User: The target is the Suppressor of fused-like domain-containing protein from Streptomyces.

Target sequence: MPPSTASPAFAPPSTASVTRCYCVPGTPQARSAADWFFAADNQGCRDWSIPWPPQHPASTDPHVWLTEDPWHDENPERILEAEPLSRFLLQFTLHEASGIAPFNAWTLVMPVNRLEPLWDFLRPVPLSPFLPTYGADRFYAAPGLLASVSVDENQATVAFGALHRETLASLRRYDFPWARFDE

Starting minibinder: MFEEIAIELFGENGVLGKFKRIVEKIEDEETKEFYEKILDKSKKFVFDFVEALINIDVDKLDDALDKYFS

In silico complex, binder last:
Amino acid sequence: MPPSTASPAFAPPSTASVTRCYCVPGTPQARSAADWFFAADNQGCRDWSIPWPPQHPASTDPHVWLTEDPWHDENPERILEAEPLSRFLLQFTLHEASGIAPFNAWTLVMPVNRLEPLWDFLRPVPLSPFLPTYGADRFYAAPGLLASVSVDENQATVAFGALHRETLASLRRYDFPWARFDE
Amino acid sequence: MFEEIAIELFGENGVLGKFKRIVEKIEDEETKEFYEKILDKSKKFVFDFVEALINIDVDKLDDALDKYFS
């Protein structure tokens, strides 16, 4: 089965909940032979790593690298995440929290301007975009509610995790193309 | 609710739990302590943030965001 034949812009938000720990010694220099891989997405298409071994003394917050298609050939793409490890762990944690919330909803792809009604309601979590998919994810919060917004050019998807049924149910007031909406 | 979310986030299958197990294997104590501090900061934020969400308290949510992200 070919991976990612469907465009990520038309799929449900990816969950990057699978985490791996391994060292890749002796890998080609393009992959940083000394990286310590500590997280992966659930499709096996993305690995996150920090330089390894740690600088001694470990006094600076290490950079996080994203490797796309790590099982692919000689030169997988490497992208530097905007946040260092300490803040990246928060991004990843918020991503996981939105997925394990008891009440969830998410949209199909829609024009980014459909998001405008949300901005009076949601507060931005001040983190740089997190890269679990093709789009860049930003997190927003309101009482009892966590939102992950993915934007790619003029297209967007939104995933919500709510602690209470009533909180999620109130989102029905938005005219979004819902792909999933828990009751 | 809070307990369920915390179990998933800090447990064996959550990213913080998995990262903690990696840190436990570090032999250099100075390096290990550094990464333990990073983990502790992330855990403290998650605790404060999730507590604010559970209480449905806008002021506590704003406080948690300001405290950590200043």

Reply: All structures and effects described here come from computational predictions, not measurements.

User: The first mutant gives the binder proline in place of Glu8, arginine in place of Tyr35, methionine in place of Ile38 and tyrosine in place of Phe49. On the target, Glu8 touches Ile100, Tyr35 and Ile38 share Leu85, and Phe49 meets Leu94, Val125, Ala141 and Leu146. What happens?

Reply: This mutant is expected to reduce affinity, so the start remains the running best. No reliable binding pose emerges. Proline may disturb helix 1, and the charge or hydroxyl may suit nonpolar surfaces poorly.

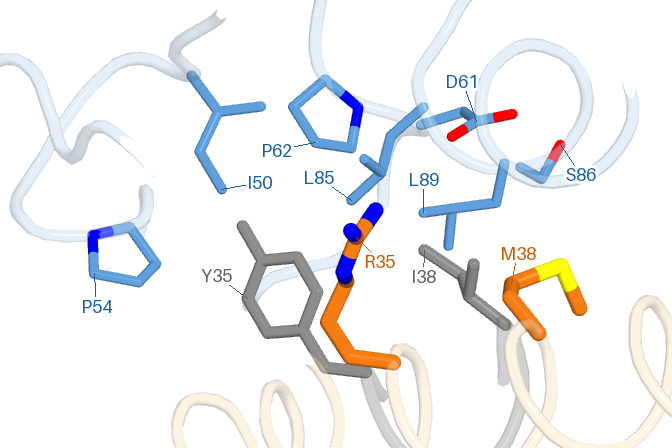
Arginine in place of Tyr35 and methionine in place of Ile38, overlaid on the earlier pose near Pro54 and Leu85, with old side chains gray, new ones orange and target residues blue. These views use one predicted model apiece and draw its polar contacts as dashes; the description keeps to bonds found in a majority of the models.

User: What about glycine in place of Ile22, which rests on the target's Trp36 and Phe38, and arginine in place of Leu65, which touches its Val125?

Reply: The pair is expected to reduce affinity and is dropped. Its placement is uncertain. Glycine offers the aromatic rings no side chain, while arginine brings charge to a nonpolar contact; either could be responsible.

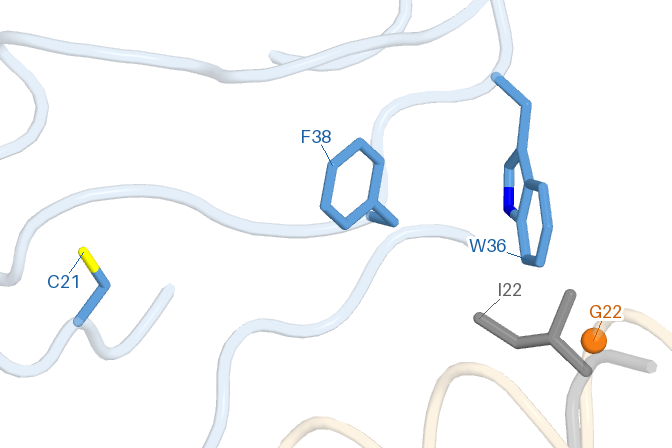
Glycine in place of Ile22, beside the target's Trp36 and Phe38.

User: Suppose we put lysine in place of Ile22 at those rings, and leucine in place of Val58, which contacts the target's Pro143?

Reply: That is expected to enhance affinity greatly and becomes the running best. Lys22 lies against the target's Trp36 and Trp52, Leu58 retains Pro143, and binder Phe19 gains the target's Trp36 and Ile50. Lysine's long, positively tipped chain plausibly suits tryptophan rings, though neither edit is isolated.

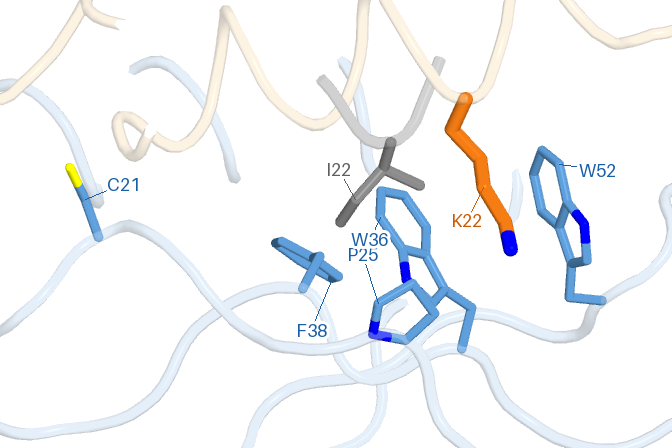
Lysine in place of Ile22, with the target's Trp36, Phe38 and Trp52.

User: How about aspartate in place of Thr31 and phenylalanine in place of Leu53? Both old residues hydrogen-bond to the target backbone, at Ala58 and Gly144 respectively.

Reply: Predicted affinity is about unchanged, and the running best stays. Both bonds survive, Asp31 adds one to the target's His56, and Phe53 reaches its Leu145, Leu146 and Leu163. Small losses elsewhere may offset these gains.

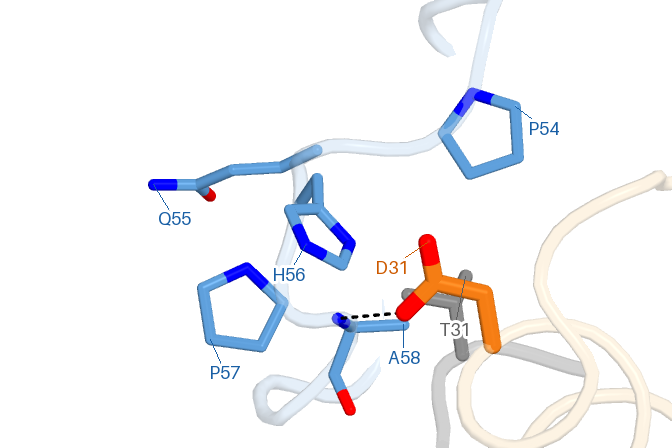
Aspartate in place of Thr31, near the target's His56 and Ala58.

User: Consider tryptophan in place of Lys22, asparagine in place of Asp28 and serine in place of Val46. The old residues touch the target's two tryptophans, His56 and Thr93, respectively.

Reply: These edits are expected to reduce affinity sharply and are discarded. The binder has no dependable pose. Tryptophan might crowd the target's rings, or serine might weaken the packing of helix 3.

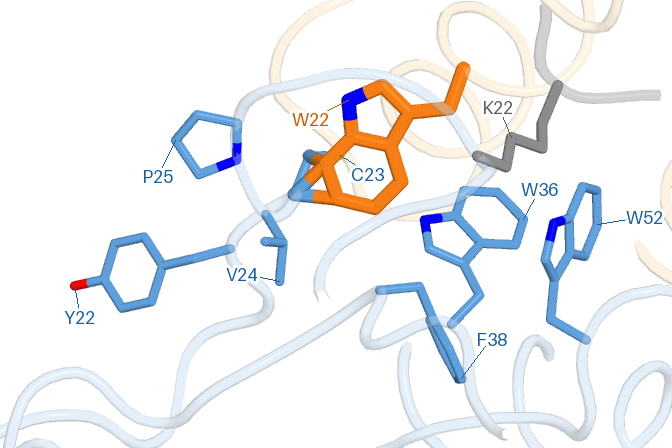
Tryptophan in place of Lys22, by the target's Trp36 and Trp52.

User: Take leucine in place of Glu8, leucine in place of Gly14, tryptophan in place of Tyr35 and tyrosine in place of Asp62. Glu8 sits near the target's like-charged Glu96, Gly14 has no steady partner, Tyr35 contacts its Pro54, Ala58, Pro62 and Leu85, and Asp62 forms a salt bridge with its Arg123.

Reply: Together they are expected to reduce affinity greatly, so none is kept. The prediction cannot settle on a pose. Possible causes include the lost salt bridge, excess bulk at 35 and a loop deprived of glycine's flexibility.

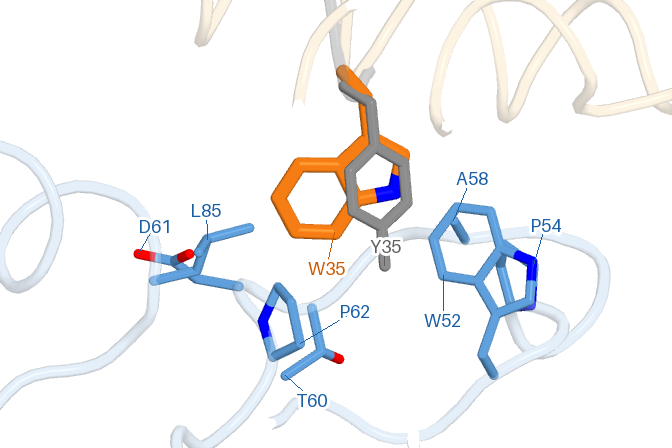
Tryptophan in place of Tyr35, overlaid on the earlier pose near the target's Pro54, Pro62 and Leu85.

User: What of leucine in place of Phe19 and leucine in place of Phe69? The first ring touches the target's Trp36, Phe38, Ile50, Leu85 and Leu89, the second its Arg87, Leu90 and Val125 through Leu127.

Reply: Little change in affinity is expected, and the running best stands. Leu19 holds the target's Trp36 and Leu89, while Leu69 keeps Leu90, Pro126 and Leu127 and hydrogen-bonds through its backbone to Arg87. Apparently neither position requires a ring.

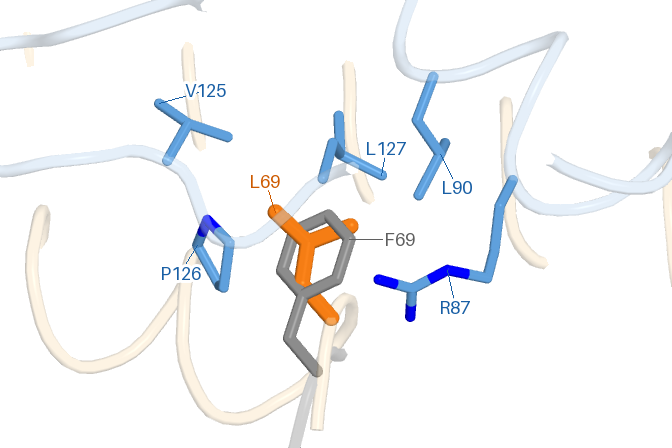
Leucine in place of Phe69, near the target's Arg87, Leu90 and Leu127.

User: And phenylalanine in place of Met1, which touches the target's Pro102 and Leu163, with methionine in place of Leu61, which touches its Ala141 and Ala142?

Reply: Affinity is expected to hold level, so neither is adopted. Phe1 finds no lasting partner, and Met61 shifts to the target's Ala142 and Pro143. The binder's first residue probably contributes little.

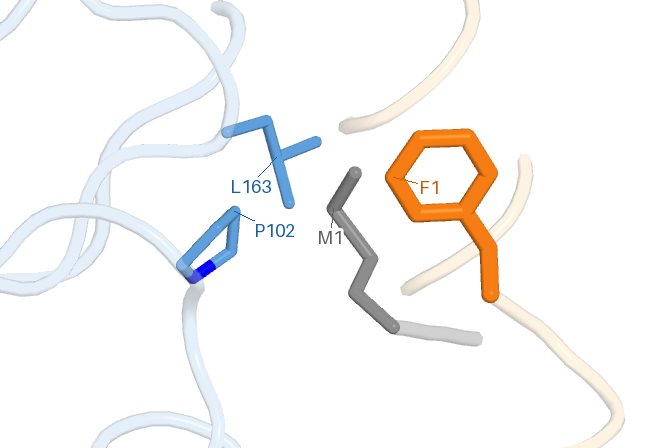
Phenylalanine in place of Met1, with the target's Pro102 and Leu163.

User: What if helix 4 gets glutamate in place of Leu61, beside those alanines, and methionine in place of Leu65, on the target's Val125?

Reply: This is expected to reduce affinity and is set aside. Glu61 only grazes the target's Pro143, and Met65 leaves Val125 to brush Arg123 and Ala141. A charge beside this nonpolar patch may be costly, as may losing Val125.

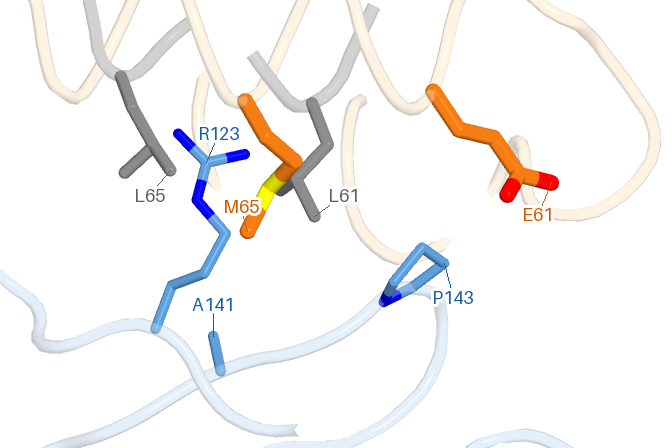
Glutamate in place of Leu61 and methionine in place of Leu65, with the old binder overlaid on the new pose, near the target's Arg123, Ala141 and Pro143.

User: How does leucine in place of Lys18 fare with phenylalanine in place of Tyr35? Lys18 skims the target's Trp36, and Tyr35 sits among its Pro54, Ala58, Pro62 and Leu85.

Reply: The combination is expected to reduce affinity, leaving the running best as it is. Leu18 makes no steady contact, and Phe35 trades the target's Pro54 and Ala58 for Ile50 and Trp52. Tyrosine's hydroxyl may help orient the ring, but the Lys18 edit could matter too.

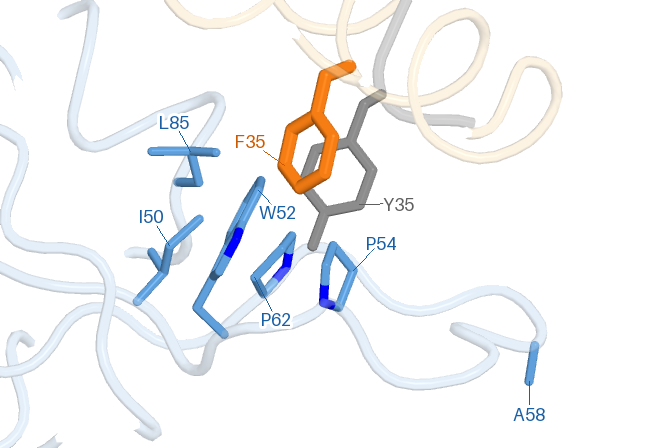
Phenylalanine in place of Tyr35, among the target's Ile50, Trp52, Pro54 and Leu85.

User: What about proline in place of Ser42, which touches the target's Leu89, and alanine in place of Leu61, at its Ala141 and Ala142?

Reply: They are expected to reduce affinity and are not retained. Pro42 still meets Leu89, but Ala61 loses touch with the target, and binder Phe49 loses the target's Ala141. Proline likely strains helix 3, and alanine may leave a gap.

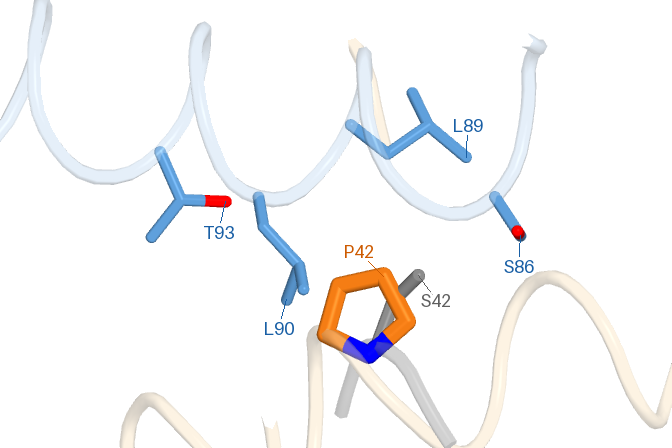
Proline in place of Ser42, near the target's Ser86 and Leu89.

User: Try proline in place of Val15, which contacts the target's Phe38 and Phe92, with leucine in place of Phe19, on the patch around its Trp36 and Leu85.

Reply: This pair is expected to enhance affinity, making a new running best. Pro15 keeps both target rings and adds Ala39, while Leu19 touches Trp36 and Leu85. Proline may fit because it sits at the start of helix 2, where it disrupts little. Leu19 appeared in a neutral mutant, which points toward Pro15 without isolating it.

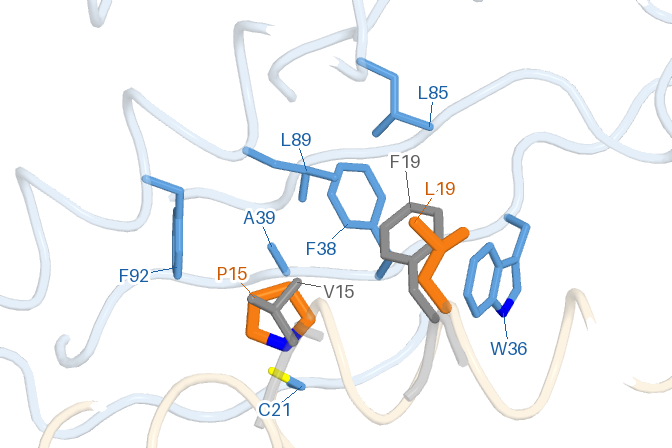
Proline in place of Val15 and leucine in place of Phe19, by the target's Trp36, Phe38 and Phe92.

User: Now arginine in place of Glu8, phenylalanine in place of Leu53 and leucine in place of Phe69? On the target, Glu8 lies by Glu96 and Ile100, Leu53 meets Gly144 and Leu146, and Phe69 covers Leu90 and Val125 through Leu127.

Reply: The trio is expected to enhance affinity and takes over as the running best. Arg8 forms a salt bridge with the target's Glu96. Phe53 gives up the backbone bond but covers Gly144 through Leu146, and Leu69 again bonds to Arg87. Turning repulsion into attraction seems the likeliest reason, since the other edits featured in neutral mutants.

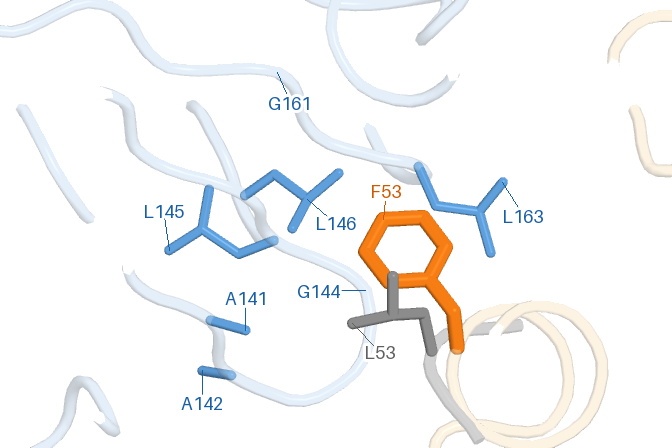
Phenylalanine in place of Leu53, against the target's Gly144, Leu145 and Leu146.

User: What about methionine in place of Leu9, on the target's Phe92 and Thr93, and aspartate in place of Glu30, which grazes its Pro57?

Reply: No real shift in affinity is expected, and both are left out. Each keeps the same partners, as might be anticipated from such similar chemistry.

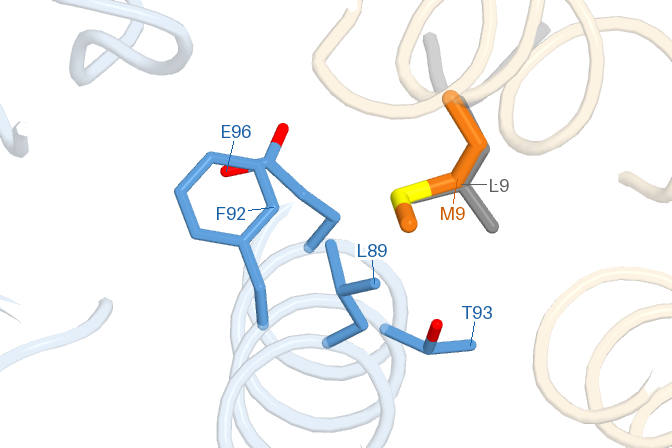
Methionine in place of Leu9, beside the target's Phe92 and Thr93.

User: And methionine in place of Leu9 at that same spot, with arginine in place of Phe47, which has no steady target contact?

Reply: The running best remains, with expected affinity much the same. Met9 preserves the contacts, and Arg47 stays clear of the target, suggesting that position lies outside the interface.

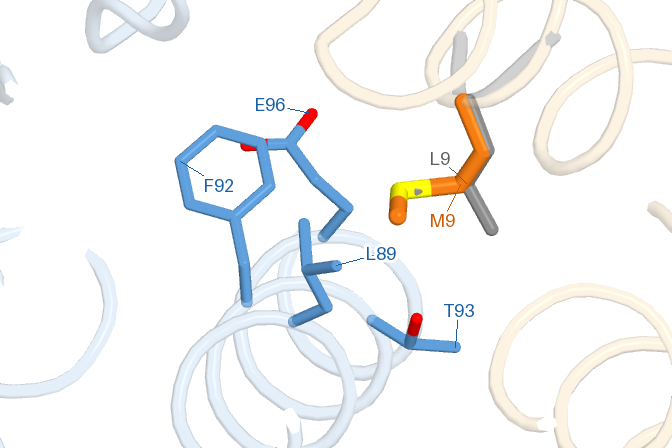
Methionine in place of Leu9, with the target's Leu89, Phe92, Thr93 and Glu96.

User: Consider alanine in place of Ser42, glutamate in place of Ile54, serine in place of Ile56 and methionine in place of Leu61. On the target, Ser42 touches Leu89, Ile54 brushes Leu163, Ile56 meets Pro143, and Leu61 spans Ala141 through Pro143.

Reply: This set is expected to enhance affinity and becomes the running best. Ala42 and Ser56 keep their partners, Glu54 settles against the target's Leu163, and Met61 makes only light contact. The contacts do not clearly explain the gain, though alanine may steady helix 3.

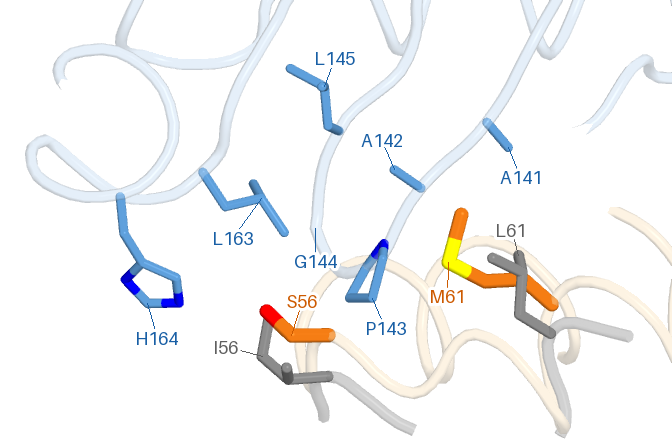
Methionine in place of Leu61 and serine in place of Ile56, near the target's Ala141, Pro143 and His164.

User: Which design is best overall?

Reply: That last mutant, which has a confidently modelled interface and far higher predicted affinity than the start.

Final sequence: MFEEIAIRLFGENGPLGKLKRKVEKIEDEETKEFYEKILDKAKKFVFDFVEAFENSDLDKMDDALDKYLS

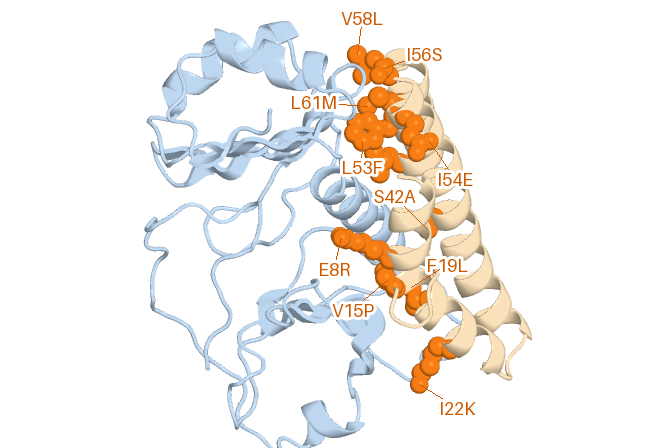
The whole final complex, with the target pale blue, the binder pale orange and side chains that differ from the start as orange spheres.

User: What does this target want from a binder?

Reply: The predictions favor a broad nonpolar face with a few well-placed charges, though edits came in groups and individual roles are inferred. At the target's aromatic patch of Trp36, Phe38, Trp52 and Phe92, they favor binder Pro15, a hydrophobic residue at 19 and Lys22. Binder Tyr35, Ile38, Ala42, Phe45 and Val46 cover the target's Leu85 through Thr93, while Phe49 and Phe53 meet its Leu146. Helix 4 suits nonpolar side chains at 58, 61, 65 and 69, beside the target's Pro143, Val125 and Leu90. Binder Arg8 and Asp62 pair with the target's Glu96 and Arg123.

The predictions argue against a negative charge at binder position 8, glycine or tryptophan at 22, replacing Tyr35 or Asp62, charges at 61 or 65, and proline in the middle of a helix.